Substitutions in a minibinder against a DUF4304 domain-containing protein

The target was a DUF4304 domain-containing protein from Pasteurellaceae.

Target sequence: MELLKFPNHRTFIEQLECTLQNYLIFEFQTKDNRMIYMRHPIFQSPSDEIKLVFVQAENFLIMWRNMQYPQEPHLSWGNEDEWRHDYKFHYAEKGFSFGRINPVPLAEISCKEYIKRIPIYEKRLLWFDKLVGYSEEYISECSFINGVTRTIYLLANGIKQFPVYVYGKSNAILLAKHAGITPSSFYDLTELNLELENLLKGKNLYEPLSWQEQN

Starting minibinder sequence: SAEEEAHEARKQELIAQGNEVVRRARAGEGDLAKLRKELIRLLAQINDIWWNHGLDDDTGDTILAFAKAIEEM

All structures and binding effects here were predicted rather than measured, so experiments might show something different.

The first variant combined L43A and W51M, and predicted binding was greatly diminished. In the starting binder's second helix, Leu43 had rested against target Asn102, while Trp51 had nestled among target Ala92, Gly95, Phe96, Val104, Pro105 and Arg150. The variant could not be placed reliably on the target. Losing the broad tryptophan ring was a plausible cause, though the shorter side chain at 43 may have contributed.

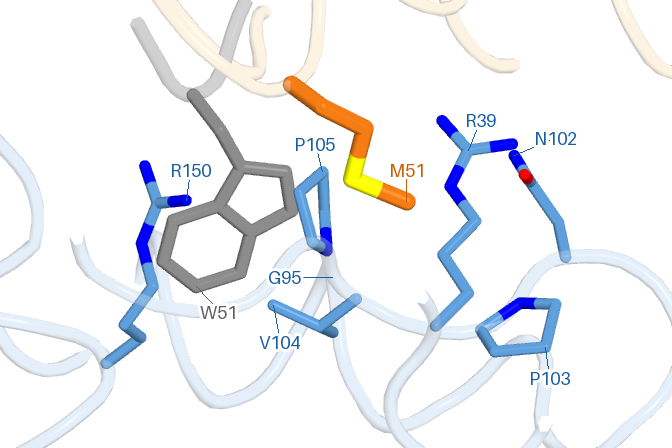
W51M near target Gly95, Val104, Pro105 and Arg150, with the old side chain in gray, the new one in orange and target residues in blue. The close-ups each come from a single predicted structure, whose polar contacts are dashed; some don't hold up in repeat predictions, and the text doesn't count them.

N47G with I70L was an affinity-neutral change in the prediction. Binder Asn47 had hydrogen bonded to target Asn102 and the backbone of Pro103, whereas glycine only grazed target Arg39 and Asn102. In the third helix, Leu70 kept little of isoleucine's contact with target Ile101. New packing, of binder Arg41 against target Cys18 and binder Asn52 against target Asn146, may have offset these losses. The starting design remained the current lead.

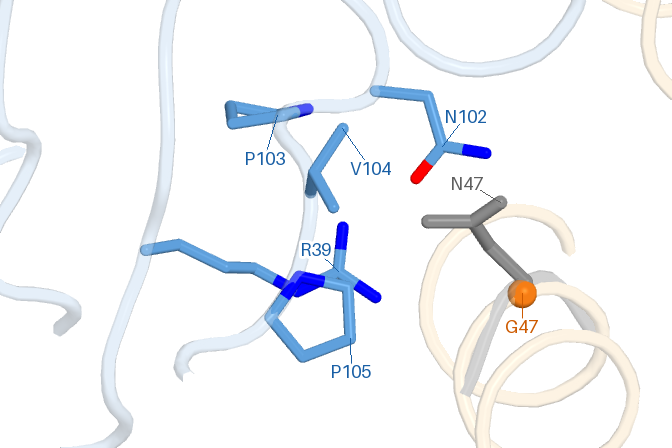
N47G beside target Arg39, Asn102 and Pro103.

The sequence containing K37I and I70V was predicted to bind more tightly and became the current lead. In the binder's second helix, Lys37 had hardly reached target Glu17, but isoleucine settled against it. Val70 preserved the contact with target Ile101, and binder Arg41 gained one with target Thr19. A compact nonpolar group may have served better at 37 than a flexible charged one, but neither substitution was tried alone.

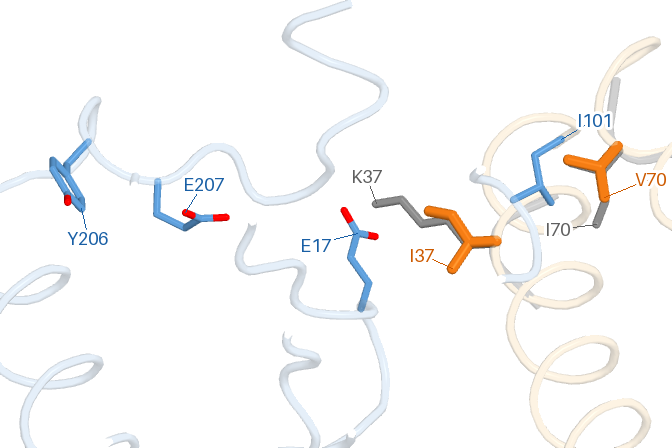
K37I and I70V with target Glu17 and Ile101.

According to the prediction, A67W made the binder worse at holding the target. Ala67, in the third helix, had only brushed target Ile101, and tryptophan reached both Ile101 and Asn102. However, binder Ala44 lost its backbone hydrogen bond to target Arg39, and binder Arg41 and Asn47 lost their packing against target Thr19 and Asn102, respectively. The bulky ring probably made room for itself at the expense of the second helix's fit.

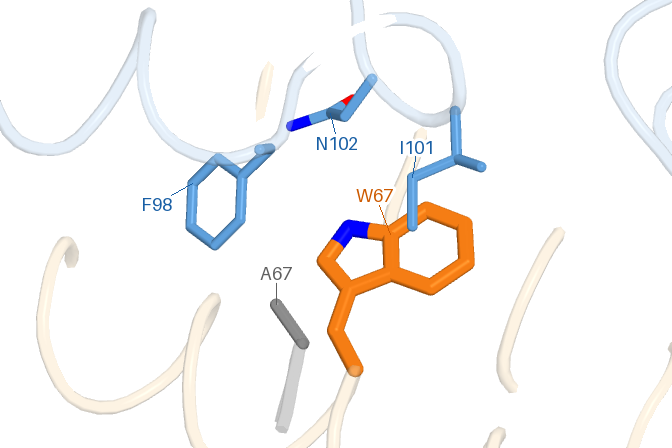
A67W beside target Phe98, Ile101 and Asn102.

Binding was computed for L64Q, which helped, and the substitution joined the current lead. Glutamine lay against target Phe98 as leucine had, while binder Asp57, also in the third helix, gained packing and a hydrogen bond with target Tyr91. Position 64 seemed to suit a side chain with a carbon stem for the aromatic ring and a polar tip beyond it.

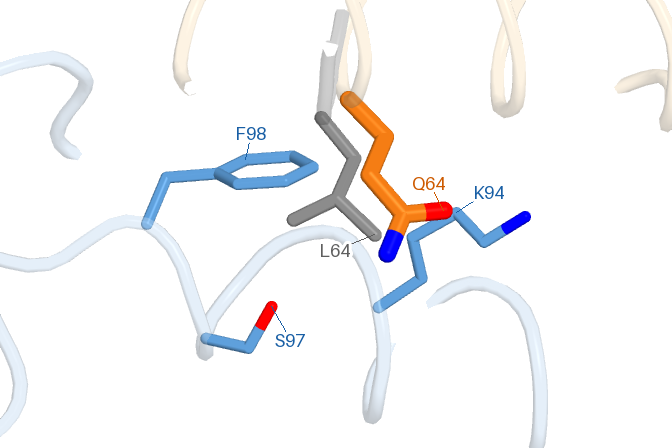
L64Q with target Lys94, Ser97 and Phe98.

With A44W and W50F, predicted binding was about unchanged relative to the current lead, so neither was kept. Binder Trp44 retained alanine's backbone bond to target Arg39, spread across Tyr23, Arg39, Asn102 and Pro103, and hydrogen bonded to the backbone of Ile101. Further along the second helix, Phe50 kept tryptophan's contact with target Tyr91 but not Gly95, and binder Asp57 lost its hydrogen bond to Tyr91. The gains and losses may have cancelled.

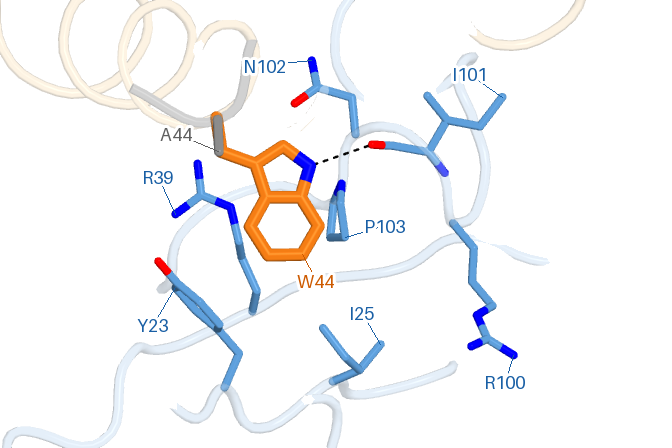
A44W among target Tyr23, Arg39, Ile101, Asn102 and Pro103.

In the W51G variant, modelled binding was sharply diminished, and no dependable bound arrangement emerged. Glycine left nothing to fill the space lined by target Ala92, Gly95, Phe96, Val104, Pro105 and Arg150, and it may also have loosened the binder's helix. Made alone, this substitution showed how heavily the prediction depended on Trp51.

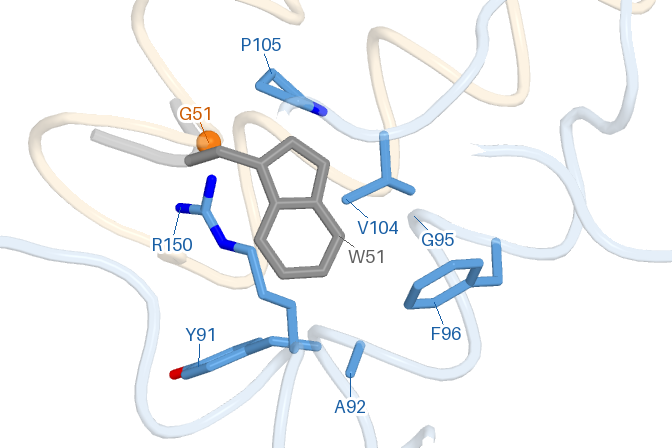
W51G among target Ala92, Gly95, Phe96, Val104, Pro105 and Arg150.

For the modelled complex, N47V was a strongly affinity-reducing change. Valine could not form asparagine's hydrogen bonds to target Asn102 and Pro103. Binder Trp51 also lost contact with target Phe96, and binder Gln64 with target Phe98, although binder Asn52 gained a hydrogen bond to target Asn146. Since glycine had been tolerated at 47 in an earlier pair, the missing bonds were probably only part of the story. A branched, nonpolar group may have fitted this polar spot worse than no side chain at all.

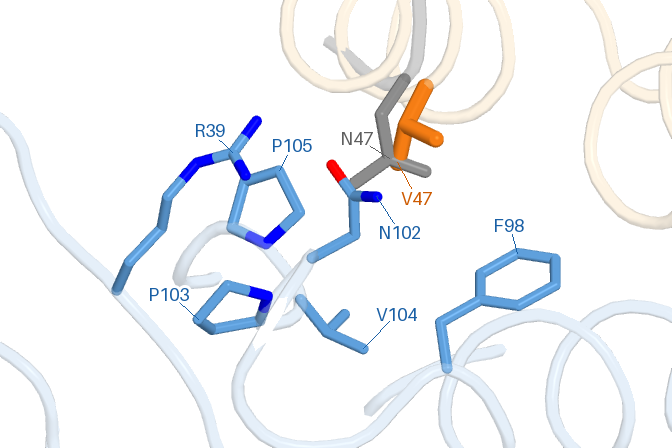
N47V near target Phe98, Asn102 and Pro103.

The sequence containing L43P and E71L was expected to bind far more loosely. Pro43 kept only a trace of leucine's contact with target Asn102, binder position 71 in the third helix switched from target Ile101 to Trp211, and binder Asp57 lost its hydrogen bond to target Tyr91. Proline lacks the backbone hydrogen that a helix relies on, so distortion of the second helix was a reasonable suspicion.

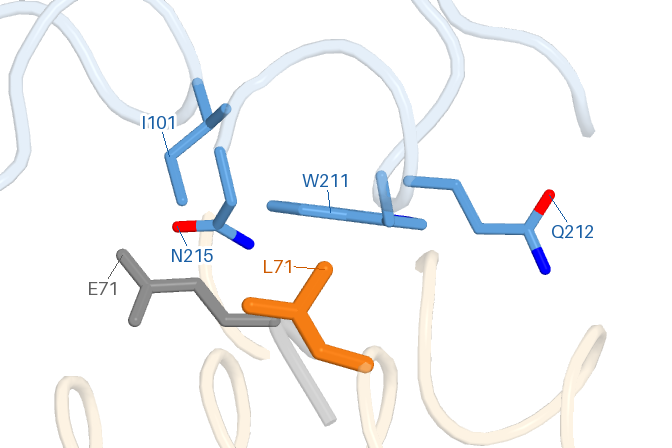
E71L with target Ile101 and Trp211.

According to the prediction, R41K left the binder no better or worse at holding the target, and it was not kept. Arg41 had leaned on target Cys18 and Thr19, whereas lysine found no lasting partner, and binder Ile37 slipped away from target Glu17. These contacts with the target loop were apparently dispensable here.

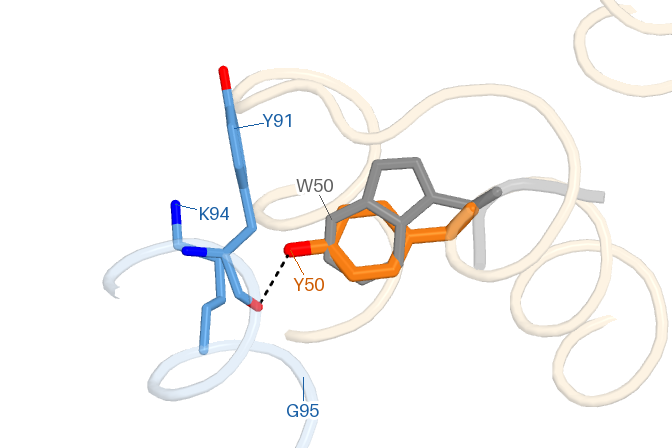
W50Y with target Tyr91, Lys94 and Gly95.



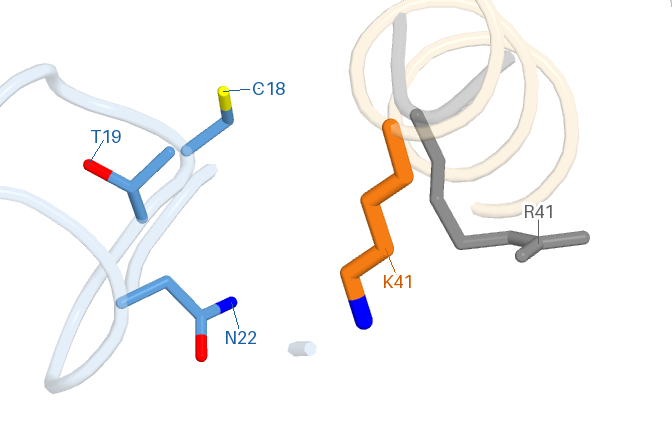
R41K beside target Cys18, Thr19 and Asn22.

Just before R41K, and on the same lead, binding had been computed for W50Y with Q64A, which hurt it. Binder Tyr50 stayed against target Tyr91 and hydrogen bonded to its backbone, but gave up tryptophan's contact with Gly95. Ala64 still touched target Phe98, while binder Asp57 lost both its packing and its hydrogen bond with Tyr91. Those were the contacts that had arrived with Gln64, though either substitution could have been responsible.

For E71L alone, predicted binding was essentially unchanged, and the current lead kept Glu71. Leucine met target Ile101 just as glutamate had. This pointed to the proline as the main problem in the earlier pairing with L43P.

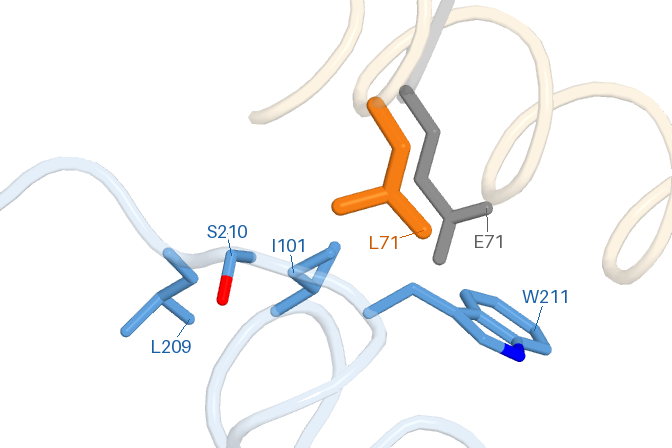
E71L near target Ile101, Leu209 and Trp211.

The next variant carried N52D and D57L, and predicted binding fell steeply. In the binder's second helix, Asp52 hydrogen bonded to target Asn146 but lacked asparagine's bond to Arg150. Leu57 could not replace aspartate's hydrogen bonds to target His90 and Tyr91, and scarcely reached Tyr91 at all. Binder Leu55 also parted from target Thr149, suggesting that the whole region around the binder's loop had loosened.

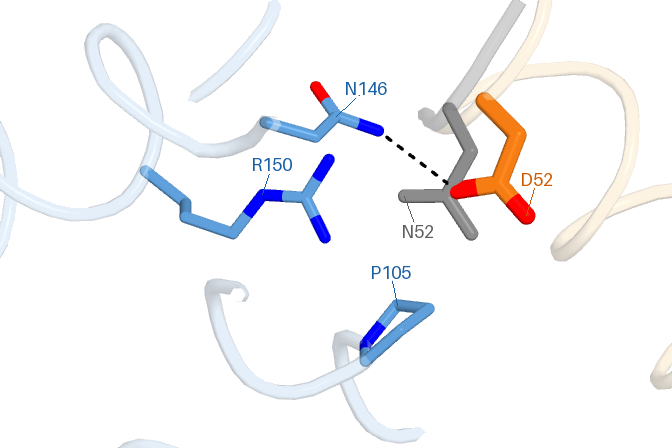
N52D with target Pro105, Asn146 and Arg150.

N47W with D57M was predicted to be a severely affinity-reducing change, and it yielded no trustworthy model of the complex. Binder Asn47 had bonded to target Asn102 and Pro103, and binder Asp57 to target His90 and Tyr91. Larger, greasier side chains probably suited these polar sites poorly, though their separate effects were unknown.

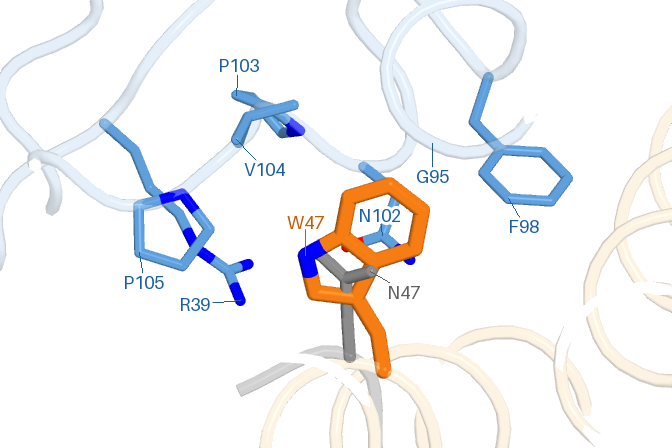
N47W near target Arg39, Asn102 and Pro103.

The sequence containing N52D and Q64E bound about as tightly as the current lead in the prediction and was not carried forward. This time binder Asp52 formed a salt bridge with target Arg150 while bonding to Asn146. Glu64 stayed on target Phe98 and paired with Lys94, and binder Trp51 gained a backbone hydrogen bond to target Asn146. The cost of pulling charges out of water may have absorbed these gains. The result also cast suspicion on D57L in the earlier N52D pair.

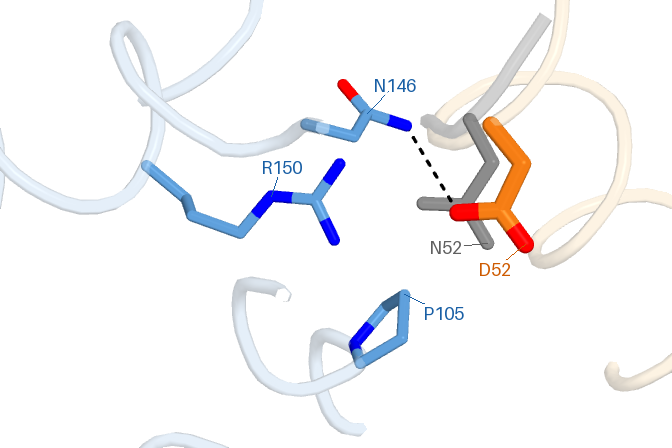
N52D beside target Pro105, Asn146 and Arg150.

According to the prediction, A67V made the binder better at holding the target, and this variant became the current lead. Binder Ala67 had by now been resting on target Phe98, and valine bridged Phe98 and Ile101. Unlike tryptophan at this position, it cost no contacts elsewhere, which suggested a hydrophobic gap with room for only a modest increase in size.

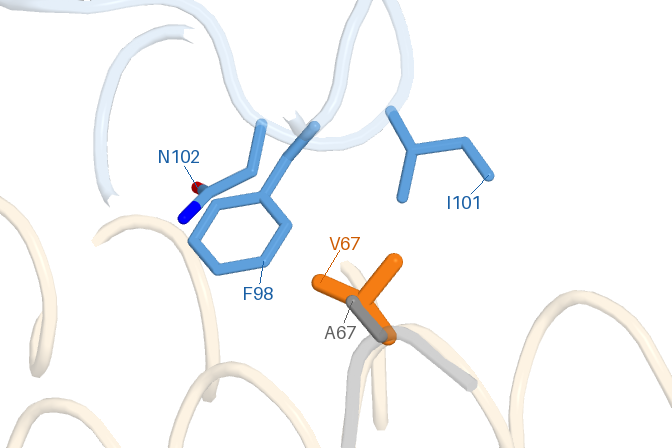
A67V beside target Phe98, Ile101 and Asn102.

Binding was computed for I40R, which neither helped nor hurt, so Ile40 stayed. In the binder's second helix, isoleucine had been just skimming target Leu16. Arginine lay against Leu16 and added a salt bridge to target Glu14. The contacts alone did not explain the lack of benefit.

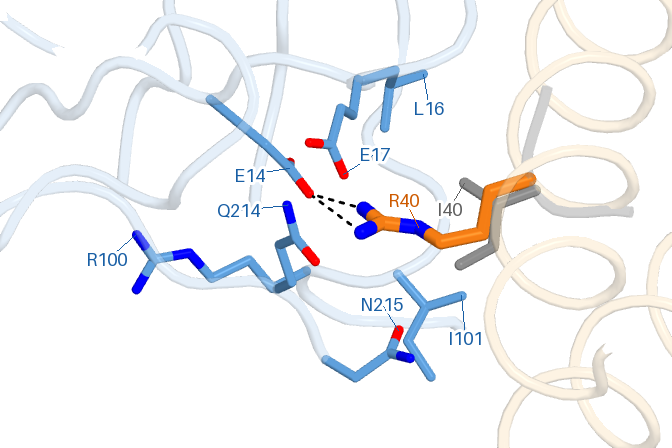
I40R near target Glu14, Leu16 and Glu17.

With L55V and I63F, predicted binding was greatly weakened relative to the current lead. In the binder's loop, Leu55 had spanned target Tyr91 and Thr149, but the shorter valine reached only Tyr91. In the third helix, Phe63 met target Asn102 where isoleucine had met Phe98, and binder Asn52 lost its hydrogen bond to target Arg150. Both substitutions were hydrophobic, so shape was the likely issue at one or both sites.

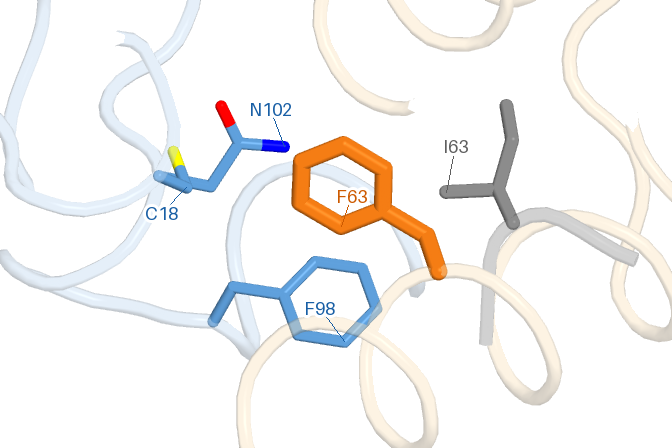
I63F with target Cys18, Phe98 and Asn102.

The best design overall carried K37I, L64Q, A67V and I70V. It was predicted to bind far better than the start, with a confidently modelled interface.

Final sequence: SAEEEAHEARKQELIAQGNEVVRRARAGEGDLAKLRIELIRLLAQINDIWWNHGLDDDTGDTIQAFVKAVEEM

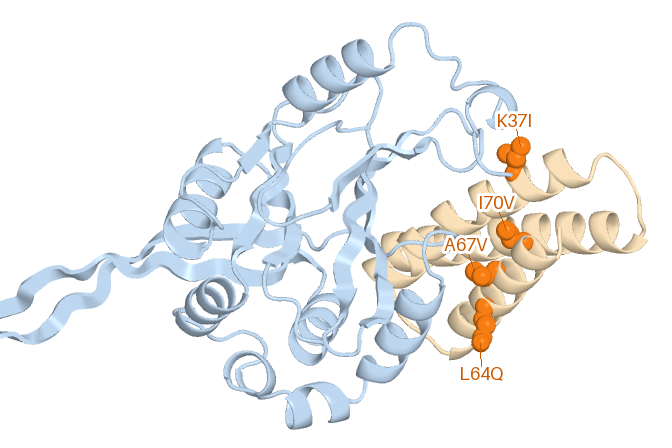
The whole final complex, with the target in pale blue, the binder in pale orange and side chains that differ from the start as orange spheres.

The predictions favored a binder anchored by Trp51, its large ring lying among target Ala92, Gly95, Phe96, Val104, Pro105 and Arg150. Around it, they favored small hydrogen-bonding side chains: Asn47 for target Asn102 and Pro103, Asn52 or possibly aspartate for target Asn146 and Arg150, and Asp57 for target His90 and Tyr91. Binder Trp50 and Leu55 completed the packing around Tyr91.

Along target Phe98 and Ile101, the preferred binder offered compact hydrophobic groups in Ile63, Val67 and Val70, together with Gln64, which in the final model both touched Phe98 and hydrogen bonded to target Lys94. Binder Ile37, which arrived with Val70, covered target Glu17 and Cys18. The predictions argued against shrinking Trp51, placing valine at 47 or crowding 67 with tryptophan. Less directly, they also disfavored proline in the second helix, tryptophan at 47 and nonpolar residues at 57. Variants with extra salt bridges brought no predicted gain.